The target was a DUF7882 domain-containing protein from Mycobacteriaceae.

Target sequence: MATLRCGEQDLPLTFTNEFLAHLQVAVHRRFAHAGGFFVTGTHPVSDGHEATVSYWLGPTTPLVFSYDIRNESGERIPPVTLDHEEIEAMLEAMDRPVGVHLTGEVWLTFRDRV

Starting minibinder: DEIELIEVFDVDFDEAIEIIFQIAQEIDDEEDDDDDFKNFHIEFHFLGGKPIYIVTLGDYFLVYDSNNKLYIFKKK

In silico complex, binder last:
């Protein structure tokens, strides 16, 4: 599973390689001209409920993007292919109060609503 | 103990990301079942107030700078 470290602490969020790579490109483009933003994730908690947590990522904090080459079964994960429309969608999302939302993937959430 | 500059790409960051994944995959193909080469990191840093990205991939050391250049170095 792909992960993101902010400063000295890994965010307690899980990513796909594809989602995190698109996020990394969007971060690169945003931090050239704008400030920080939120990443918001939803996790299961005890009793079958979900918790939603927002994490602020700033341009002065060291960030480490960690990607998988192989999954836990030893199978090769395909290399990512970047989609310009998804990158633009993330850039737009970064200006929302909750920022980039991690309920699955932002793209899938939008598609399900159509 | 010495590093050698192998190649420099003049590419946008999205292209650099795709190249980094391709290099990681090529290195993984070359290694037999070395049980530790399951992931890699792209580290975001500031150097002199400018963003820089650093990746270590086996014997390779990659740097993407603020001038849209991806440098590929290899340890000898």
């Amino acid at each position: 599973m792909a992960t993101l470290r902010c400063g000295e602490q890994d965010l307690p969020l899980t990513f796909t390689n594809e989602f995190l790579a698109h996020l990394q490109v969007a971060v690169h483009r945003r931090f050239a001209h704008a400030g920080g933003f939120f990443v918001t994730g939803t996790h299961p908690v005890s009793d079958g409920h979900e918790a939603t947590v927002s994490y602020w990522l700033g341009p002065t904090t060291p960030l480490v993007f960690s990607y998988d080459i192989r999954n836990e079964s030893g199978e090769r994960i395909p290399p990512v292919t970047l989609d310009h429309e998804e990158i633009e969608a993330m850039l737009e999302a970064m200006d929302r109060p909750v920022g980039v939302h991690l309920t699955g993937e932002v793209w899938l959430t939008f598609r399900d609503r159509v | 103990d010495e590093i050698e500059l192998i190649e420099v790409f003049d590419v946008d960051f999205d292209e650099a990301i795709e190249i980094i994944f391709q290099i990681a995959q090529e290195i993984d193909d070359e290694e037999d079942d070395d049980d530790d080469f399951k992931n890699f990191h792209i580290e975001f840093h500031f150097l002199g107030g400018k963003p820089i990205y650093i990746v270590t991939l086996g014997d390779y050391f990659l740097v993407y700078d603020s001038n849209n250049k991806l440098y590929i170095f290899k340890k000898k």

All structures and outcomes here came from computation, not from measurements of binding.

## A24F

Binder A24, in the first helix, only grazed target I69. With phenylalanine in its place, binding was predicted to deteriorate versus the parent, which was still the starting design.

The new ring found no lasting partner on the target. Binder F37 lost its contact with target I69 while binder L57 gained one, and binder D14 formed a salt bridge with target R29. The added bulk probably disturbed the arrangement around I69 without contributing a contact of its own.

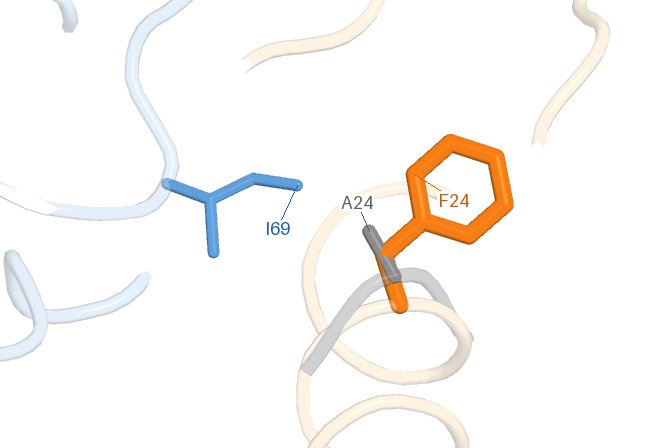
Binder A24F near target I69, with the old side chain in gray, the new one in orange and target residues in blue. Dashes in these pictures mark polar contacts in a single prediction; some don't hold up in repeat predictions, and the text doesn't count them.

## D28A

Binder D28, further along the helix, lay against target I69 and formed salt bridges with target R70 and R76. The predicted consequence of D28A for complex formation was a gain, and this mutant became the parent.

Alanine gave up the salt bridges and simply rested against target R76. Binder Q25 now hydrogen-bonded to target R76 and the backbone of target I77, and binder F21 reached target A21. A smaller side chain may have let the helix settle against this loop. Exposed salt bridges can be worth little once the cost of stripping water from the charges is paid.

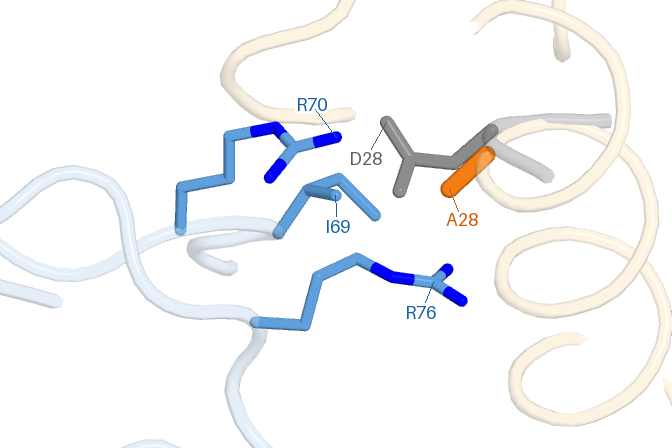
Binder D28A with target I69, R70 and R76.

## H41E

Binder H41, on the second strand, touched target V64 and S66 and hydrogen-bonded to the latter. With H41E, engagement with the target was predicted to be preserved, and the parent was kept.

Glutamate still touched both residues but lacked the hydrogen bond, and binder D14 lost contact with target V25. The bond to S66 appeared dispensable, perhaps because this strand was held mainly through its backbone.

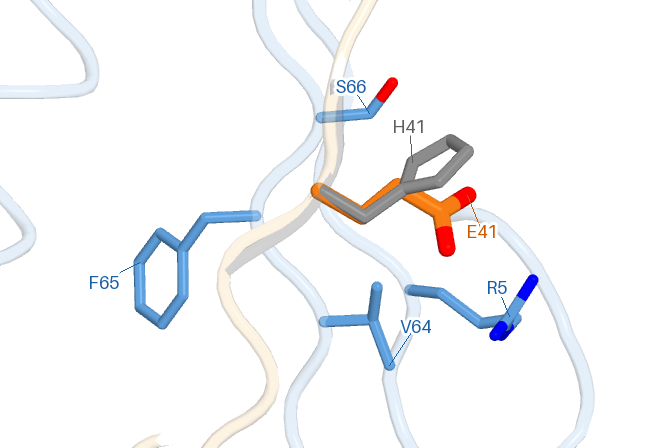
Binder H41E with target R5, V64, F65 and S66.

## F21Y

Binder F21 projected from the helix into a hydrophobic patch formed by target A21, Y67, P79 and V80. Placed in the parent, F21Y seemed strongly unfavorable to predicted binding and was dropped.

Tyrosine hydrogen-bonded to target N17 and the backbone of target D68, but of the original patch it retained only P79. Binder I17 lost target L82 and binder A28 lost target R76, although binder F44 gained target F31 and P59. Satisfying the hydroxyl probably pulled the ring out of its seat, trading well-buried nonpolar surface for less useful polar bonds.

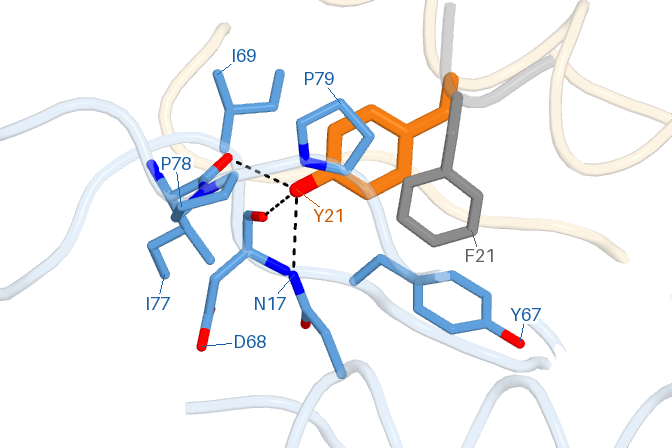
Binder F21Y with target N17, Y67, D68, I69, I77, P78 and P79.

## F13Y

Binder F13, near the start of the helix, rested on target Q24, V25 and H28. With F13Y, modelled binding held steady, and the parent stayed.

Tyrosine kept target V25 and H28 and exchanged Q24 for R29. Binder F44 gained target V27, H28 and F31, while binder I17 lost target L82. Unlike position 21, this site accepted a hydroxyl, plausibly because the tip of the ring lay in more polar surroundings.

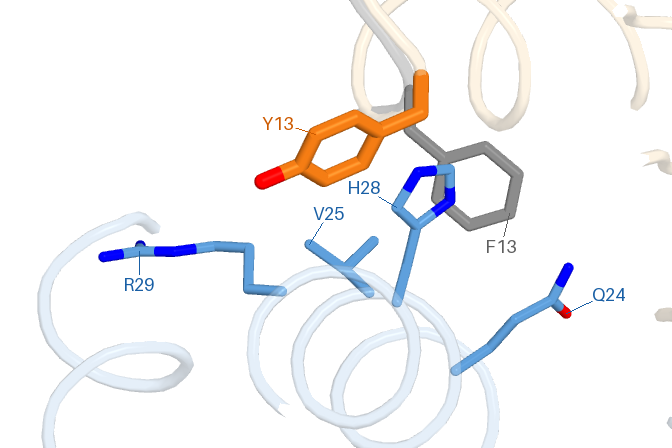
Binder F13Y with target Q24, V25, H28 and R29.

## I6L

Binder I6, on the first strand, had no persistent contact with the target. I6L made no appreciable difference to predicted complex formation and was not retained.

Leucine also stayed clear of the target, so this conservative exchange said little about the interface.

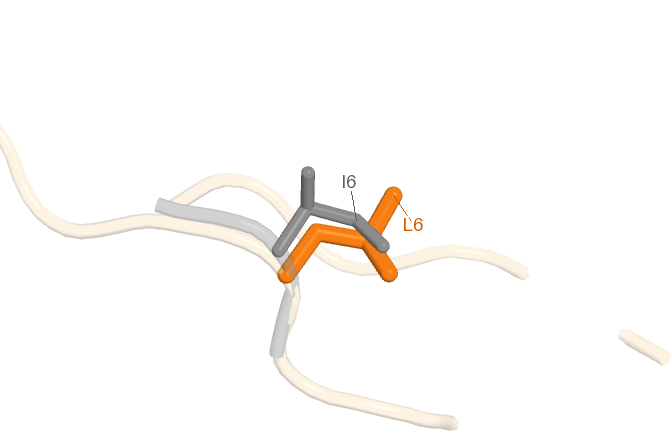
Binder I6L, with no target residue near enough to be drawn.

## K38R

Binder K38, in the loop before the second strand, made a backbone-to-backbone hydrogen bond with target I69. With arginine there, the binder was expected to engage the target about as well as before, and the parent remained.

R38 kept that bond and added hydrogen bonds to the backbones of target R70 and N71. These lay along a loop where water could probably compete for them, which may explain why they brought no clear benefit.

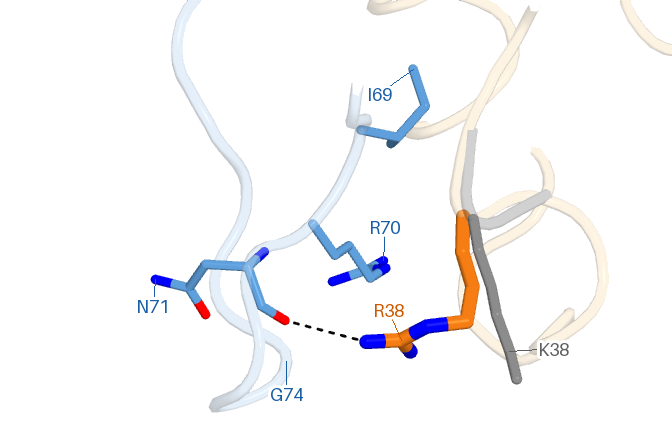
Binder K38R with target I69, R70, N71 and G74.

## E18W

Binder E18, in the helix, leaned on target L82 and hydrogen-bonded to its backbone. E18W seemed inconsequential for predicted binding and was set aside.

Tryptophan made no stable contact with the target, while binder F44 picked up target F31. The glutamate's interactions apparently mattered little, and the large ring found nothing to bury itself against.

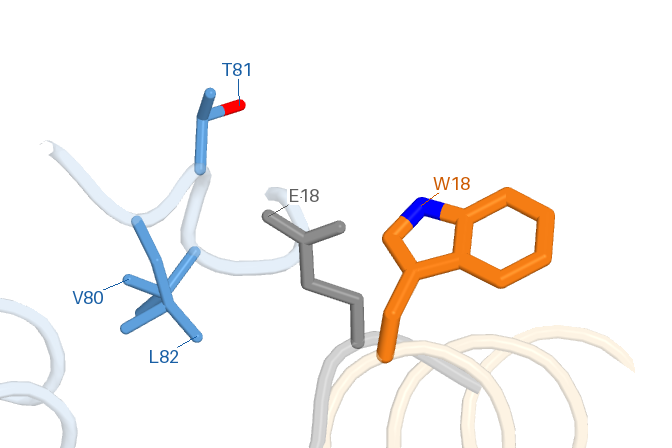
Binder E18W with target V80, T81 and L82.

## F21L

This mutant returned to binder F21 and its seat among target A21, Y67, P79 and V80. With leucine, predicted binding deteriorated versus the parent, so phenylalanine stayed.

L21 reached only target Y67 and V80. Binder I17 shifted from target L82 to A21 and V25, and binder Q25 left target I77 and P79 for a hydrogen bond to the backbone of target I69. Leucine probably underfilled the site. Together with the larger predicted loss for tyrosine, this suggested a need for both a full ring and a nonpolar tip.

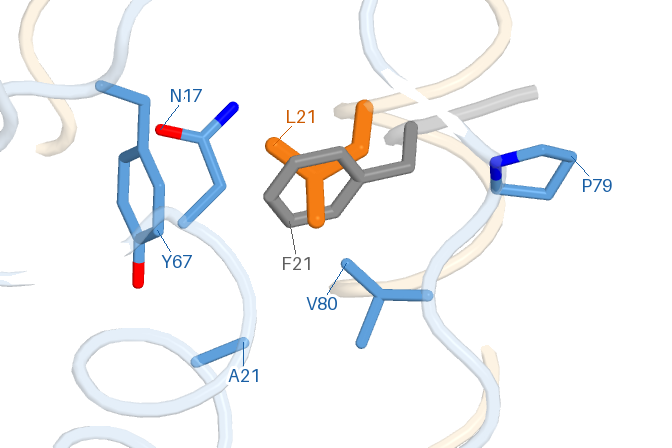
Binder F21L with target N17, A21, Y67, P79 and V80.

## E18A

Binder E18, which touched target L82 and bonded to its backbone, was next shortened to alanine. The calculations showed essentially no difference in complex formation, and the parent was unchanged.

Alanine lost contact with the target. Since very small and very large replacements were both tolerated, position 18 seemed to carry little of the interface.

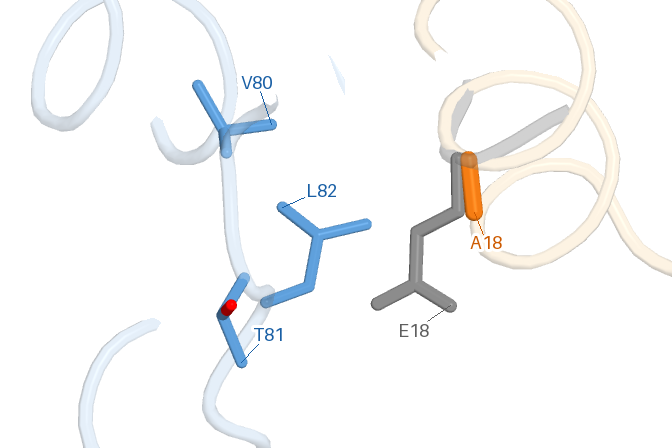
Binder E18A with target V80, T81 and L82.

## A28F

Binder A28 sat against target R76 in the parent. With A28F, engagement with the target was predicted to be impaired, and alanine was kept.

The ring lay against target I69 instead of R76, and binder F21 additionally touched target N17. Both aspartate and phenylalanine reached I69, yet both fared worse than alanine. Small size therefore seemed a better explanation for alanine's advantage than hydrophobicity or the removal of charge alone.

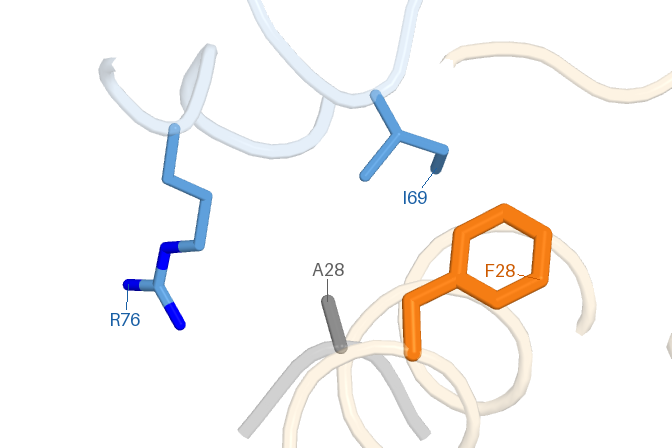
Binder A28F with target I69 and R76.

## F44Y

Binder F44, on the second strand, contacted target L63 and shared a backbone hydrogen bond with it. Placed in the parent, F44Y appeared favorable to predicted binding. This mutant, D28A+F44Y, became the parent.

Tyrosine kept both interactions with target L63, added contacts with target F31 and P59, and hydrogen-bonded to the backbone of P59. Phenylalanine had reached those residues in some earlier mutants without an overall gain, so the hydroxyl probably helped by anchoring the ring. In contrast to position 21, it found a partner without costing the ring its existing contact.

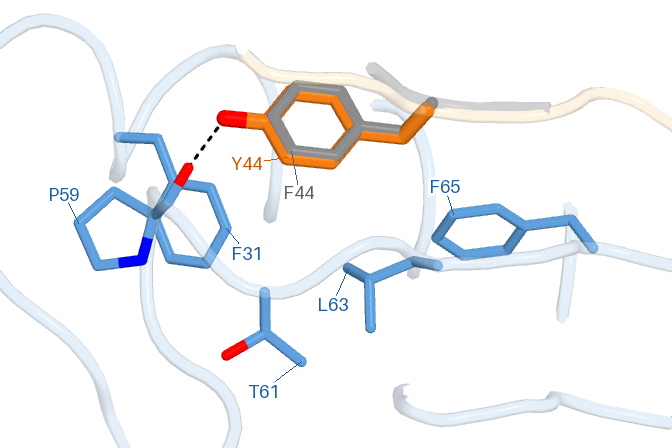
Binder F44Y with target F31, P59, T61, L63 and F65.

## D29E

Binder D29, at the end of the helix, formed a salt bridge with target R76. With D29E, computed binding held steady versus the new parent, which was kept.

The longer glutamate touched target R76 without forming the bridge. Binder Q25 lost its hydrogen bonds to that arginine, while the backbone of binder A28 gained one to target R70. The polar contacts along this loop seemed able to rearrange at little cost.

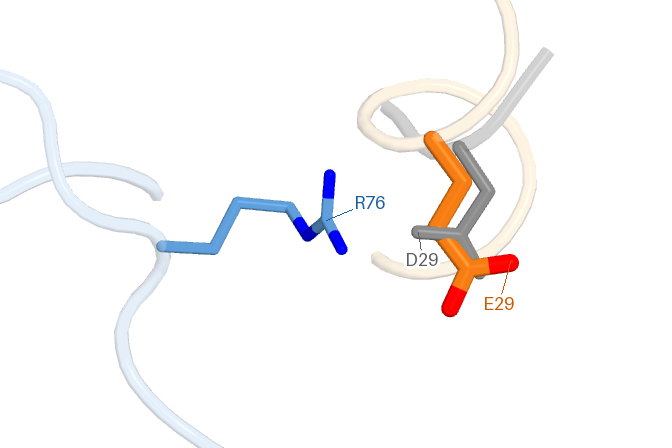
Binder D29E with target R76.

## N39T

Binder N39, at the start of the second strand, only brushed target Y67, D68 and I69. N39T had no clear consequence for predicted complex formation and was not carried forward.

Threonine stayed just as marginal to those residues. Its general preference for strands brought no visible benefit.

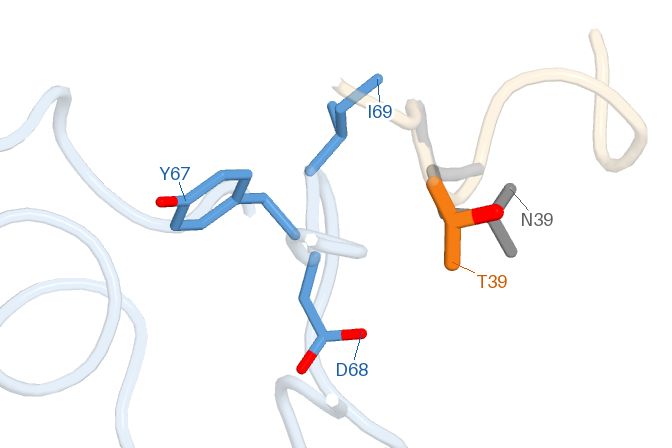
Binder N39T with target Y67, D68 and I69.

## E43V

Binder E43, on the same strand, lay against target V64. With E43V, modelled engagement was preserved, and the parent stood.

Valine made the same contact. The nonpolar stem of glutamate may already have supplied what V64 could use, with the charge adding little.

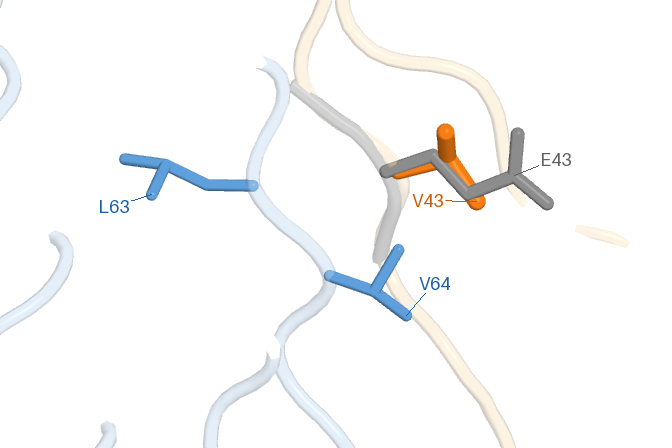
Binder E43V with target L63 and V64.

## N39A

Binder N39, on the fringe of target Y67, D68 and I69, was also tried as alanine. The substitution seemed inconsequential for predicted binding and was not kept.

Alanine likewise only skirted those residues. Along with threonine, it suggested that the amide had no important role at the interface.

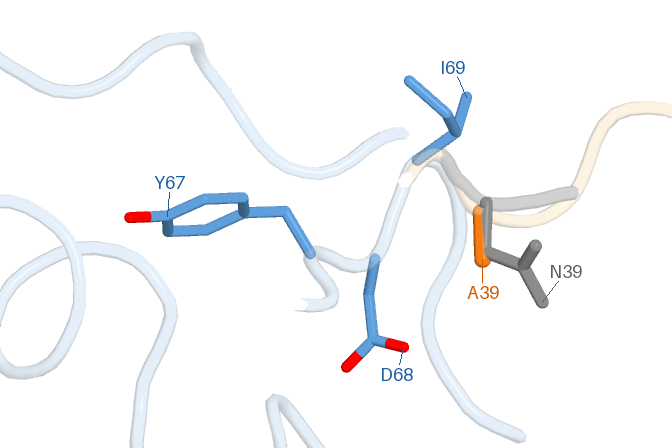
Binder N39A with target Y67, D68 and I69.

## H41E with Y44 present

H41E was tried again in the parent carrying Y44, where binder H41 touched target V64 and hydrogen-bonded to target S66. Predicted binding held steady, and histidine was retained.

Glutamate touched both residues without the hydrogen bond, again suggesting that the bond was optional.

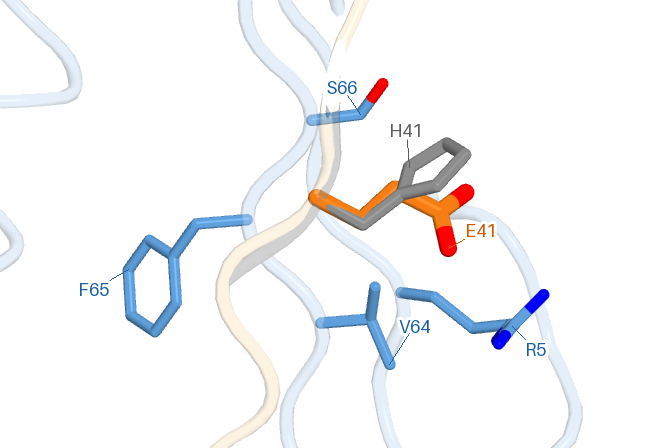
Binder H41E in the Y44 parent, with target R5, V64, F65 and S66.

## The resulting design

The best design was D28A+F44Y. Its predicted binding was far better than that of the starting design, and its interface was modelled with confidence.

Final sequence: DEIELIEVFDVDFDEAIEIIFQIAQEIADEEDDDDDFKNFHIEYHFLGGKPIYIVTLGDYFLVYDSNNKLYIFKKK

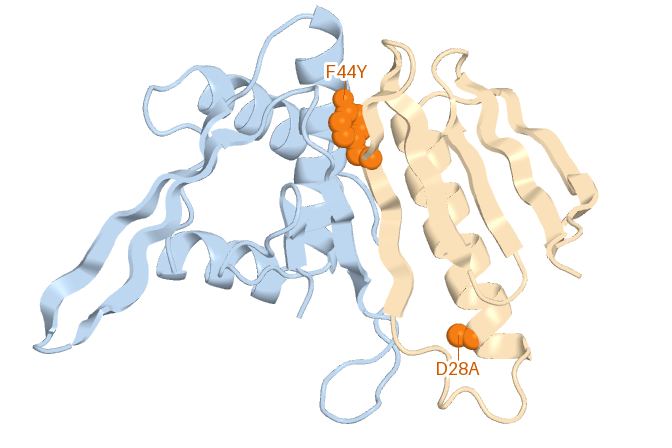
The final complex, with the target in pale blue, the binder in pale orange and the side chains that differ from the start as orange spheres.

## What the predictions favor

The predictions favored a binder that paired a strand with the target and laid a helix alongside it. Binder F40, I42 and Y44 made backbone hydrogen bonds with target Y67, F65 and L63, respectively, and binder K38 extended the pairing to target I69. On the helix, binder F13 and I17 covered target Q24, V25, H28 and L82, while binder Q25 bonded to target R76 and I77. Binder I17, Q25, F40 and I42 were never substituted, so their importance was inferred from contacts alone.

The clearest side-chain preferences were phenylalanine at binder position 21, filling the patch around target Y67, P79 and V80; a small residue at 28, beside target R76; and tyrosine at 44, bonding to the backbone of target P59. Position 13 accepted either phenylalanine or tyrosine, and positions 6, 18, 29, 38, 39, 41 and 43 tolerated the replacements tried.

The predictions argued against a hydroxyl or a smaller side chain at binder position 21, bulky rings at 24 and 28, and aspartate at 28 despite its salt bridges. Extra polar bonds appeared to help only where they reinforced a side chain's existing fit.